# Side-chain changes in an antibody Fv against a phage gp6-like head-tail connector protein

The target is a phage gp6-like head-tail connector protein from bacteria, and the sequence used may represent a single domain. The modelled site is a mostly helical surface with adjoining loops.

Target sequence: MGLLETVKKSLLIPLSENYADDELNNHILACKNLLITTGIKPEVANSHPIAHSLVVIYCKTFFGFKSDGSVKELPKSFEMLLNQLALSSGDSYVSE

Starting Fv: VH: QVQLQQSGPRLVRPSQTLSLTCAISGDSITSFGITWSWIRQSPSRGLEWLGRTQKNLRWRNEYAVSVKSRITVNPDTSRNQFTLQLNSVTPEDTALYYCARDNLAYRVGAFDYWGQGTLVTVSS VL: QSALTQPASVSGSPGQSITISCTGTSSDVGFWNAVTWYQQHPDKAPKVLLYYVNLRPSGVSSRFSGSKSGNTASLTISGLQAEDQADYHCSSLYDDGRVVFGGGTKLTVL

This is the structural model for those sequences.
């Protein structure tokens, strides 16, 4: 099951419905940018199960965001999983 | 209201170290998903990203390849500020220096708040 | 690391539309959708006009629009006005998350 399909399932969007695909793909890419910029290796960001969970959380947080102009925040579970990913991968540490 | 206030010397001699400070108000230097960058601007090279610091579990610094051998960005949590040190400067380092914030959790790659800028001249 | 390529200058008359290009490589502009456009008036810090190629922050006129094809992003300003006279910068992320800016474009309103 592909990442877009996983995200659609988590949002209860039928896989045959395509209306959200462009928005969700943009969020998937934005989350991967966030992971890479915080120091996660591209190969880990693209394939690790925790990275996929982070993408799902990201998409659930921002999909359909039309609030009153306030900033939506990622939940603490996102931060906790990102930290767990960084520790388990060993590749996100700052050089001295 | 996030504000970035810069300070530091405006004249530096060649071969010395350029040091600038960026004080943050209205946000925390340790905020999750926020990076704190130094960017400079010159007529010959335009805007040039130099490097950043951010806090996840640990501090992570990232530097532009062009300056990586000479640059350090240091966070200071107790003063809620971060500094730029650029070693062994030459007249080619003369530029208008900015500090800037990027909120990775919302607008990855978009610097939404900038300091006032500090014009640093490297001259004997 | 090479700057993204922008035209050095463009000009247009009030009411016209103009487009500014920003060309990188498959390792930056062509890799992510993280293209940002900034407007910079004299003696001011840059201000975000567009992010993620074509999204506008609150308070930015709908006259500003963006697109991307392959390794080239474009900013279009429709209904050109005198206050649009400024420097315009693009930025992107490399595939490793480092930031790269374009060389900048001076827009003159005739």
């Amino acid at each position: 099951m592909g990442l877009l399909e996983t995200v659609k399932k988590s949002l209860l969007i039928p896989l045959s419905e395509n209306y959200a695909d462009d928005e969700l793909n943009n969020h998937i890419l934005a989350c991967k940018n966030l992971l890479i910029t915080t120091g996660i290796k591209p190969e880990v960001a693209n394939s690790h199960p925790i990275a996929h969970s982070l993408v799902v959380i990201y998409c659930k947080t921002f999909f359909g965001f039309k609030s009153d102009g306030s900033v939506k925040e990622l939940p603490k579970s996102f931060e906790m999983l990102l930290n767990q990913l960084a520790l388990s991968s060993g590749d996100s540490y700052v050089s001295e | 209201q996030v504000q970035l206030q810069q300070s530091g010397p405006r004249l530096v001699r060649p071969s010395q170290t350029l040091s600038l400070t960026c004080a943050i108000s209205g946000d925390s230097i340790t905020s999750f998903g926020i990076t704190w960058s130094w960017i400079r601007q010159s007529p010959s090279r335009g805007l040039e990203w130099l490097g950043r610091t951010q806090k996840n579990l640990r501090w992570r610094n990232e530097y532009a390849v062009s300056v990586k051998s000479r640059i350090t960005v240091n966070p200071d949590t107790s003063r809620n500020q971060f500094t730029l040190q650029l070693n062994s400067v030459t007249p080619e380092d003369t530029a208008l220096y900015y500090c800037a914030r990027d909120n990775l959790a919302y607008r990855v790659g978009a610097f939404d708040y900038w300091g006032q800028g500090t014009l640093v001249t490297v001259s004997s | 690391q090479s700057a993204l390529t922008q035209p050095a200058s463009v000009s247009g008359s009030p009411g016209q539309s103009i487009t500014i290009s920003c060309t990188g490589t498959s390792s930056d502009v062509g890799f992510w959708n993280a293209v940002t456009w900034y407007q910079q008036h004299p003696d001011k810090a840059p201000k975000v006009l567009l992010y993620y190629v074509n999204l506008r922050p609150s308070g930015v006129s709908s006259r500003f629009s963006g697109s991307k094809s392959g390794n080239t992003a474009s900013l279009t300003i429709s209904g050109l006005q005198a206050e649009d006279q400024a420097d315009y910068h693009c930025s992107s992320l490399y595939d490793d998350g480092r930031v790269v800016f374009g060389g900048g474009t001076k827009l003159t309103v005739l």

All structures are predicted, and every effect comes from comparing computed interfaces, not from measurement. Binder residues carry H: for the heavy chain or L: for the light chain, and target residues have no prefix. Numbering runs sequentially along each chain. Each trial is made from, and compared with, the best design so far, called the reference.

## 1. H:Leu57 to Lys

When H:Leu57 to Lys is introduced into the starting design, predicted binding declines. This CDR-H2 change replaces a hydrophobic side chain with a charged one. Neither design is placed reliably on the target, so contacts cannot explain the result.

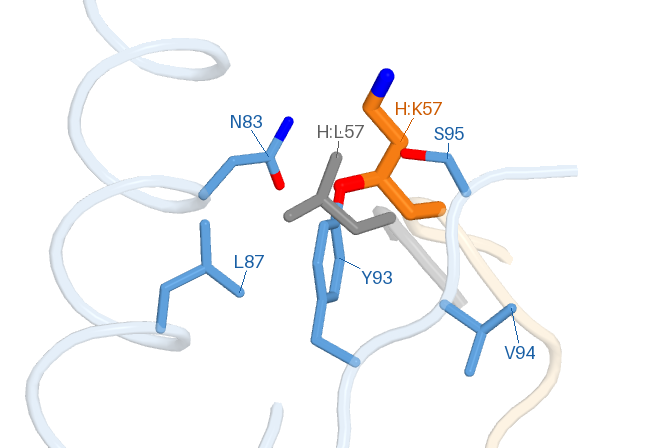
H:Leu57 to Lys, with the old side chain in gray, the new one in orange and target residues including Asn83, Leu87 and Tyr93 in blue. Here and below, any dashes link polar atoms that lie close in one sampled model; the text counts only contacts that most of the models share.

## 2. H:Phe32 to Arg

The H:Phe32 to Arg variant is expected to bind less strongly. CDR-H1 trades an aromatic ring for a flexible cation, but the binding geometry remains too uncertain to interpret.

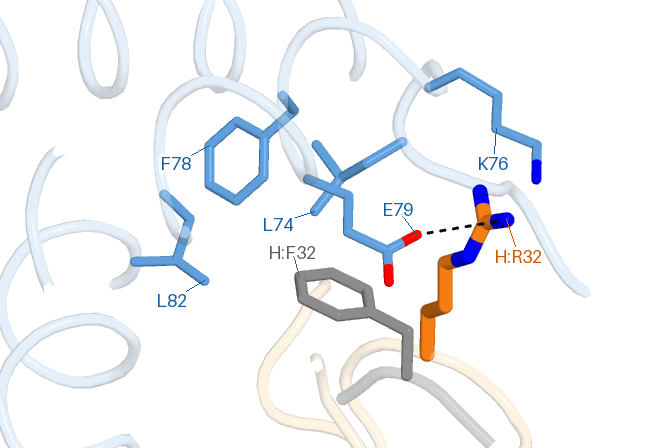
H:Phe32 to Arg, with target Phe78, Glu79 and Leu82.

## 3. H:Asn56 to Val and H:Leu104 to Ile

Together, H:Asn56 to Val and H:Leu104 to Ile are a large predicted gain for binding. The complex now has a well-defined arrangement, with H:Val56 in CDR-H2 against Thr38 and H:Ile104 in CDR-H3 against Leu34 and Thr37. Both side chains are nonpolar and beta-branched, which plausibly suits leucine and the threonine methyl groups, although their contributions cannot be separated. Both changes enter the reference.

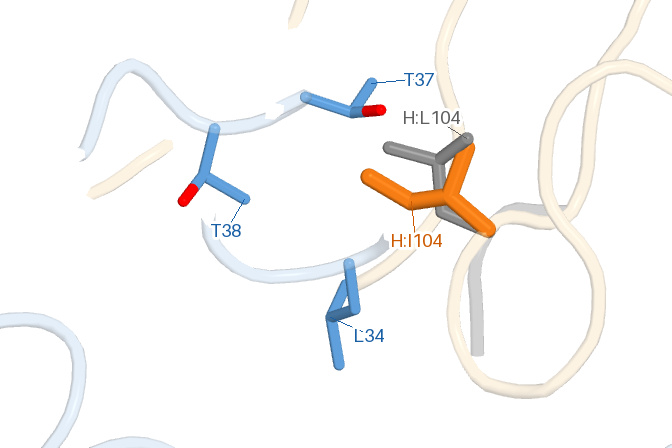
H:Leu104 to Ile, with target Leu34, Thr37 and Thr38.

## 4. H:Trp59 to Leu

The H:Trp59 to Leu form is modelled to grip the target less tightly. The CDR-H2 tryptophan grazes Tyr93, Val94 and Glu96, whereas leucine makes no lasting contact. Nearby, H:Leu57 shifts from Leu87 to Thr38 and Leu82, and H:Arg60 gains a hydrogen bond to the Thr37 backbone. The large ring may help position the loop, and it is retained.

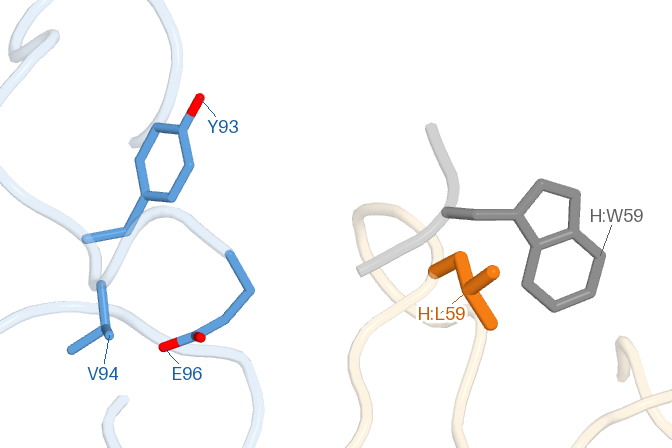
H:Trp59 to Leu, with target Tyr93, Val94 and Glu96.

## 5. H:Arg107 to Lys

For H:Arg107 to Lys, computed affinity stays about level. The CDR-H3 arginine only brushes Tyr58, and lysine keeps the charge without a stable contact. Backbone hydrogen bonds from H:Ala105 and H:Tyr106 to Tyr58 disappear at little apparent cost. The reference keeps arginine.

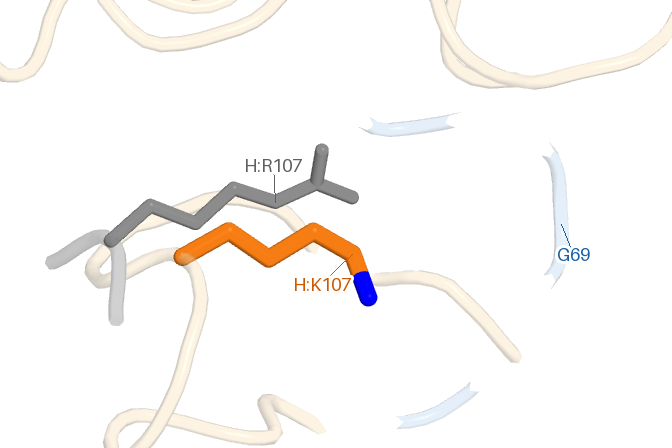
H:Arg107 to Lys, with target Gly69.

## 6. H:Tyr106 to Arg

Calculations indicate that H:Tyr106 to Arg favors complex formation. Tyrosine lies against Phe62 and hydrogen-bonds to Ser67 and, through its backbone, to Tyr58. Arginine keeps the Phe62 contact and bonds instead to the Lys72 backbone, while H:Val108 leaves Thr37. Its long chain probably lets it cover the aromatic ring and still reach a loop carbonyl. The change is carried forward.

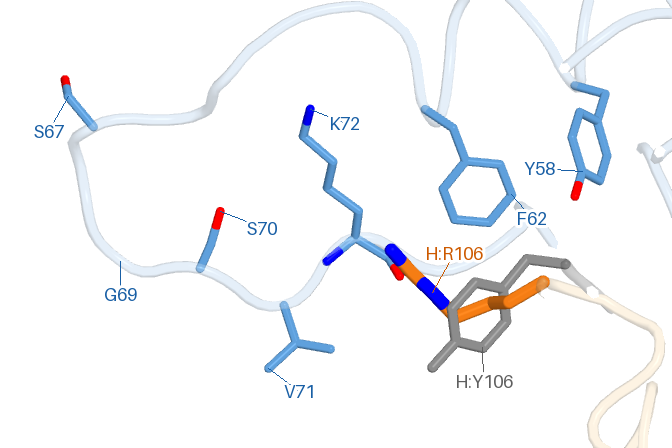
H:Tyr106 to Arg, with target Tyr58, Phe62, Ser67 and Lys72.

## 7. H:Gln54 to Glu and H:Arg60 to Tyr

When H:Gln54 to Glu and H:Arg60 to Tyr are introduced, predicted binding declines sharply. In the reference, these CDR-H2 residues hydrogen-bond to the backbones of Thr37 and Thr38, respectively, and H:Arg60 also rests against Thr38, Gly39, Tyr93 and Val94. The variant has no dependable placement. Glutamate cannot donate to a carbonyl and tyrosine lacks arginine's flexibility and charge, so either could be responsible. Neither is kept.

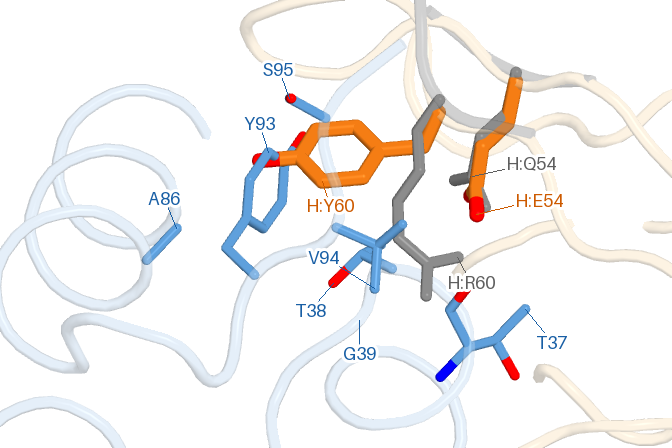
H:Arg60 to Tyr and H:Gln54 to Glu, laid onto the reference pose, with target Thr37, Thr38, Gly39 and Tyr93.

## 8. H:Ala105 to Val and L:Gly97 to Trp

The variant combining H:Ala105 to Val and L:Gly97 to Trp is expected to bind less strongly. Valine keeps the backbone bond to Tyr58 and adds Phe62 and Leu74. In CDR-L3, glycine skims Ile36 and Thr37, whereas tryptophan presses against Thr37 and Val94.

Other contacts form around Ile36 and Thr37, but H:Arg106 loses Lys72, H:Val108 loses Leu34 and L:Leu93 loses Asn33. The added bulk may shift the interface, though this trial cannot assign the cost to either change. Both are set aside.

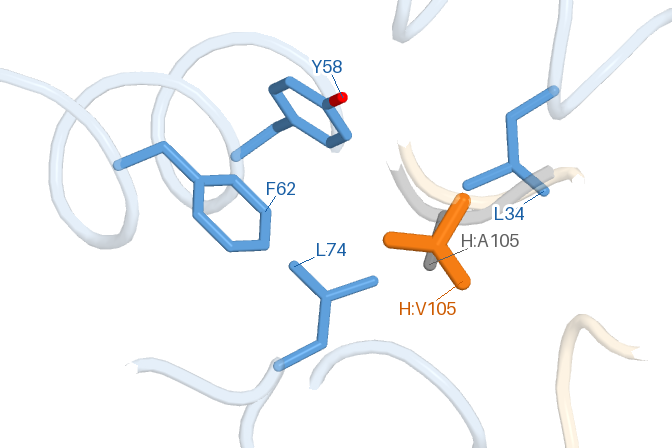
H:Ala105 to Val, with target Tyr58, Phe62 and Leu74.

## 9. H:Gln54 to Thr

H:Gln54 to Thr is a predicted loss for binding. Glutamine hydrogen-bonds to the Thr37 backbone, whereas threonine, probably too short, holds no contact. H:Ala105 also loses Tyr58 and H:Arg106 loses Phe62. Glutamine stays.

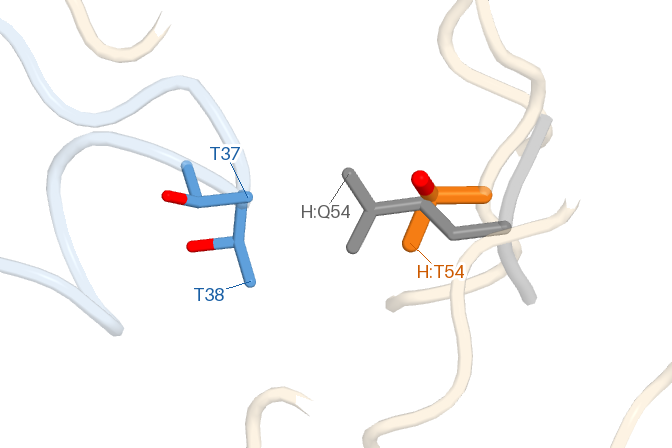
H:Gln54 to Thr, with target Thr37 and Thr38.

## 10. H:Phe32 to Tyr and H:Leu57 to Gln

With H:Phe32 to Tyr and H:Leu57 to Gln, the binder is modelled to grip far less tightly. Phenylalanine contacts Phe78, Glu79 and Leu82, and tyrosine misses Leu82. Glutamine retains leucine's contact with Leu87 but loses its packing and backbone bond with Asn83. H:Gln54 also releases Thr37, and H:Arg106 releases Phe62. Both changes bring polar groups to largely nonpolar patches, a possible cost in either case, and neither is kept.

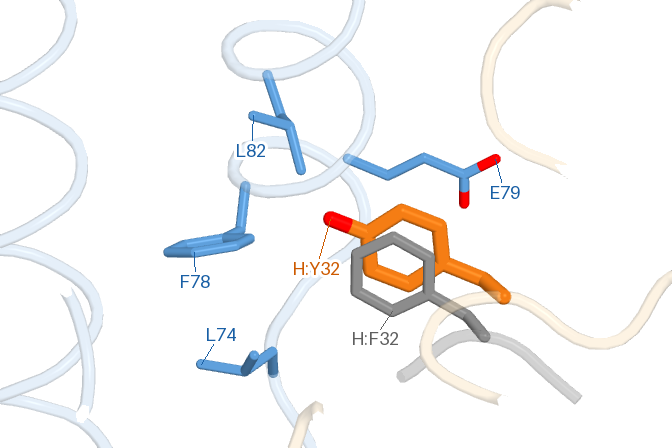
H:Phe32 to Tyr, with target Phe78, Glu79 and Leu82.

## 11. L:Gly97 to Leu

For L:Gly97 to Leu, computed affinity falls steeply. Leucine sits against Ile36 and Thr37, which glycine only skims, and the contacts lost in trial 8 disappear again. The position may need glycine's small size or backbone freedom. Bulk alone does not set the penalty, since the tryptophan-containing pair loses less. Glycine is retained.

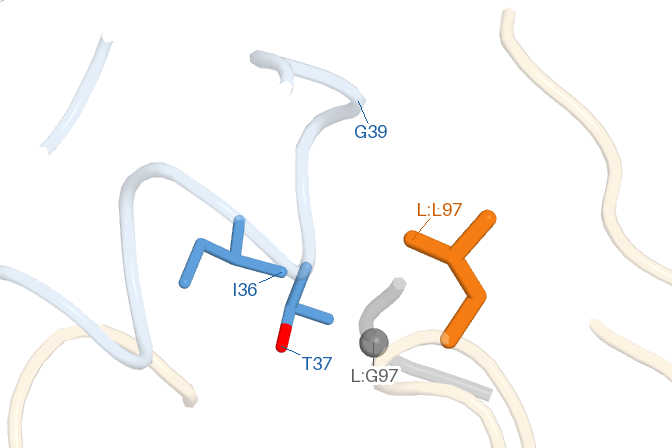
L:Gly97 to Leu, with target Ile36, Thr37 and Gly39.

## 12. H:Arg60 to Thr

Calculations indicate that H:Arg60 to Thr strongly disfavors complex formation. Arginine's bond to the Thr38 backbone and its packing across Thr38, Gly39, Tyr93 and Val94 give way to a marginal contact with Tyr93. H:Val56, H:Ile104 and H:Ala105 lose contacts too, suggesting that the long side chain helps seat both CDR-H2 and CDR-H3. The reference is unchanged.

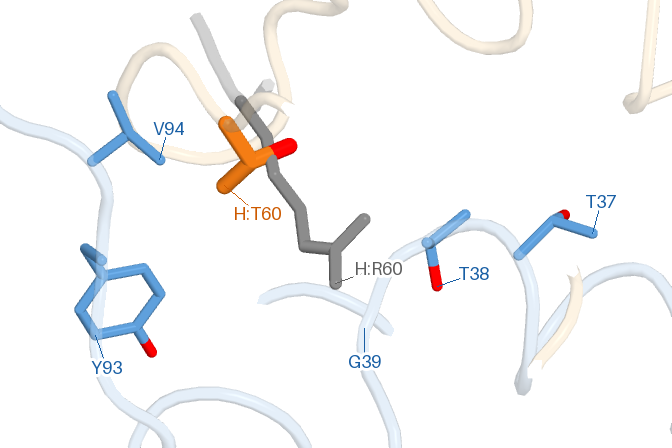
H:Arg60 to Thr, with target Thr38, Gly39, Tyr93 and Val94.

## 13. H:Phe32 to His

When H:Phe32 to His is introduced, predicted binding drops markedly. The variant cannot be positioned with confidence and is not kept. Histidine is smaller and more polar, so it probably substitutes poorly for a phenyl ring against Phe78, Glu79 and Leu82, consistent with the arginine result in trial 2.

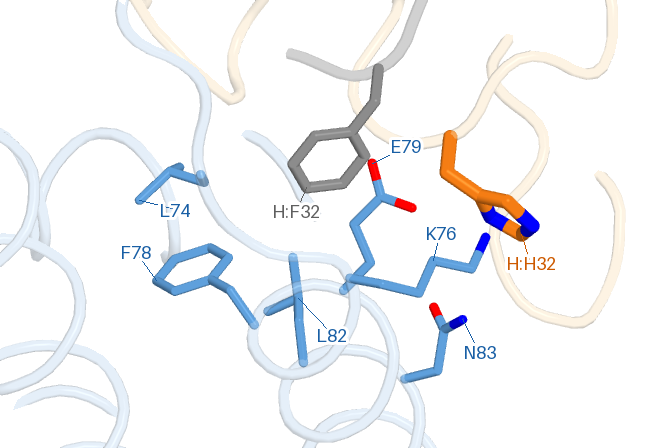
H:Phe32 to His, with target Phe78, Glu79 and Leu82.

## 14. L:Tyr52 to Arg

The L:Tyr52 to Arg variant is expected to bind about as strongly as the reference. This CDR-L2 position exchanges packing against Ala30 for hydrogen bonds to His27 and the Asn26 backbone, and L:Asn33 gains a bond to Asn26. Meanwhile, H:Val108 leaves Leu34 and L:Leu93 leaves target Asn33. The gains and losses may cancel, and tyrosine stays.

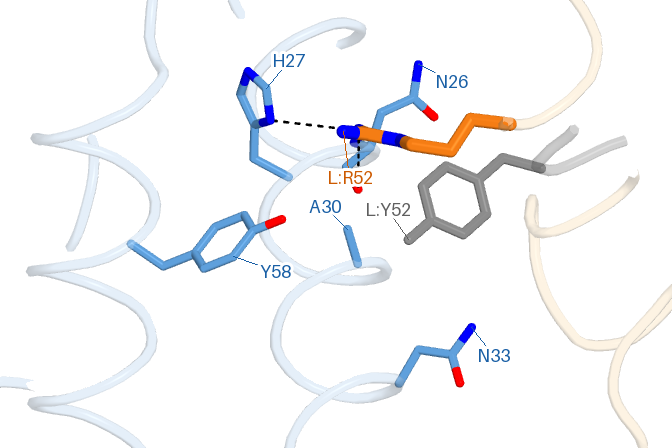
L:Tyr52 to Arg, with target Asn26, His27 and Ala30.

## 15. H:Phe32 to Asn and L:Trp32 to His

H:Phe32 to Asn with L:Trp32 to His is a large predicted loss. In the reference, phenylalanine covers the Phe78 patch and the CDR-L1 tryptophan lies across Lys32, Asn33 and Ile36. The variant has no reliable geometry and is dropped. Earlier results make the loss of H:Phe32 a plausible cause, but neither change is isolated.

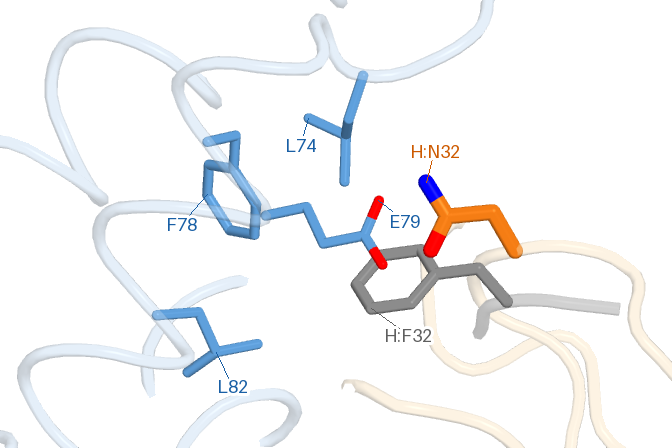
H:Phe32 to Asn, with target Phe78, Glu79 and Leu82.

## 16. L:Trp32 to Gln

The L:Trp32 to Gln form is modelled to grip the target more tightly. In place of the ring's contacts with Lys32, Asn33 and Ile36, glutamine meets Leu29 and hydrogen-bonds to target Asn33. L:Phe31 now reaches Ile36, and H:Arg52 bonds to the Thr37 backbone. A slimmer amide may suit this partly polar helix face while leaving room for its neighbor. The change joins the reference.

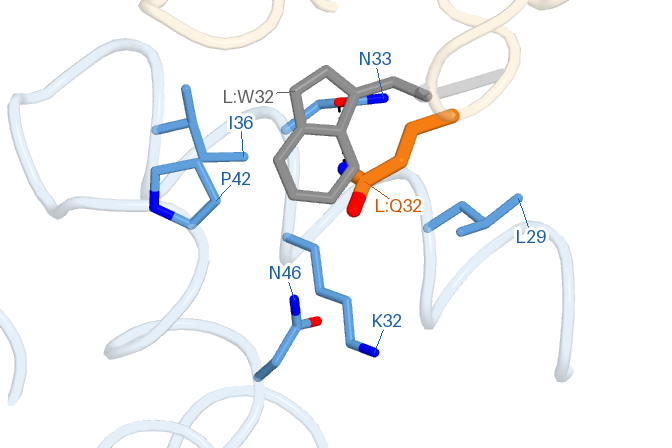
L:Trp32 to Gln, with target Leu29, Lys32, Asn33 and Ile36.

## 17. L:Asp96 to Glu

For L:Asp96 to Glu, computed affinity falls. Both acids make only glancing contact with Ile36, so the effect appears indirect. H:Gln54 loses Thr37, L:Phe31 loses Ile36 and L:Gln32 loses Leu29, perhaps because the longer CDR-L3 side chain disturbs nearby loops. Aspartate is retained.

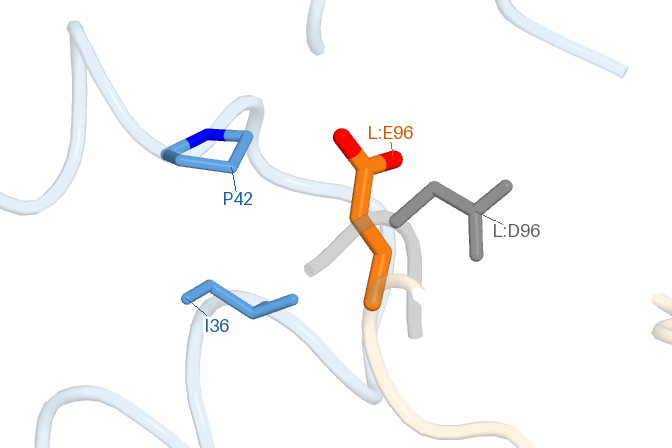
L:Asp96 to Glu, with target Ile36 and Pro42.

## 18. H:Ala105 to Val

Calculations indicate that H:Ala105 to Val alone is roughly neutral toward complex formation. Valine preserves the backbone bond to Tyr58 and adds Phe62 and Leu74, but H:Arg106 loses Lys72 and H:Val108 loses Leu34. Alanine stays. The result points to L:Gly97 to Trp as the likelier liability in trial 8, although the reference has since changed.

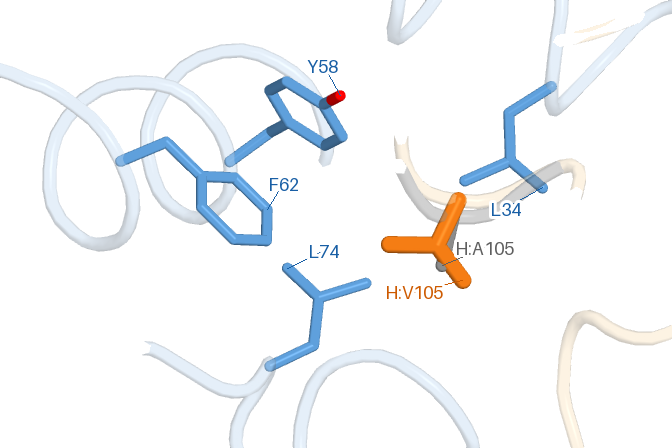
H:Ala105 to Val, with target Leu34, Tyr58, Phe62 and Leu74.

## Best design and target preferences

The best design is the trial 16 variant, which carries H:Asn56 to Val, H:Leu104 to Ile, H:Tyr106 to Arg and L:Trp32 to Gln. Its interface is confidently modelled, and its predicted binding is far better than that of the start.

Final Fv: VH: QVQLQQSGPRLVRPSQTLSLTCAISGDSITSFGITWSWIRQSPSRGLEWLGRTQKVLRWRNEYAVSVKSRITVNPDTSRNQFTLQLNSVTPEDTALYYCARDNIARRVGAFDYWGQGTLVTVSS VL: QSALTQPASVSGSPGQSITISCTGTSSDVGFQNAVTWYQQHPDKAPKVLLYYVNLRPSGVSSRFSGSKSGNTASLTISGLQAEDQADYHCSSLYDDGRVVFGGGTKLTVL

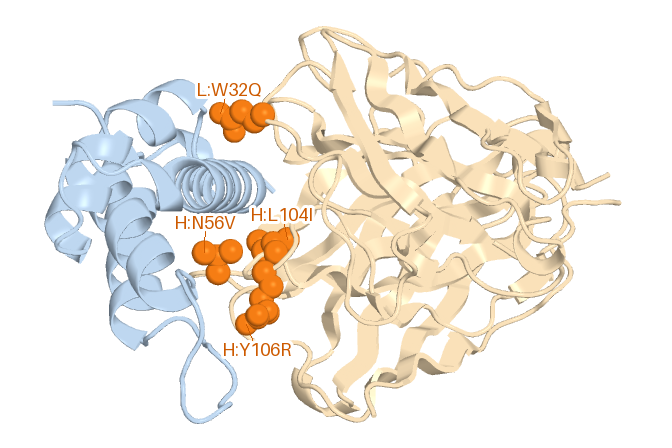
The final complex, with the target in pale blue, the binder in pale orange and side chains that differ from the start as orange spheres.

The predictions favor nonpolar side chains on the helical patches: H:Phe32 against Phe78 and Leu82, H:Leu57 against Leu87 and Tyr93, and the jointly tested H:Val56 and H:Ile104 around Leu34, Thr37 and Thr38. Where the target exposes backbone, they favor long hydrogen-bond donors. H:Gln54 reaches Thr37 alongside H:Arg52, H:Arg106 reaches Lys72 while covering Phe62, and H:Arg60 lies over Thr38 and Gly39, bonding to Ser92 in the final model. On the light chain, they favor an amide at L:Gln32 facing target Asn33.

The predictions argue against polar replacements for H:Phe32 or H:Leu57, smaller residues in place of H:Gln54, H:Trp59 or H:Arg60, and larger ones in place of L:Asp96 or L:Gly97. Extra local contacts, as seen on replacing H:Ala105 or L:Tyr52, need not improve predicted binding when others are lost across the interface.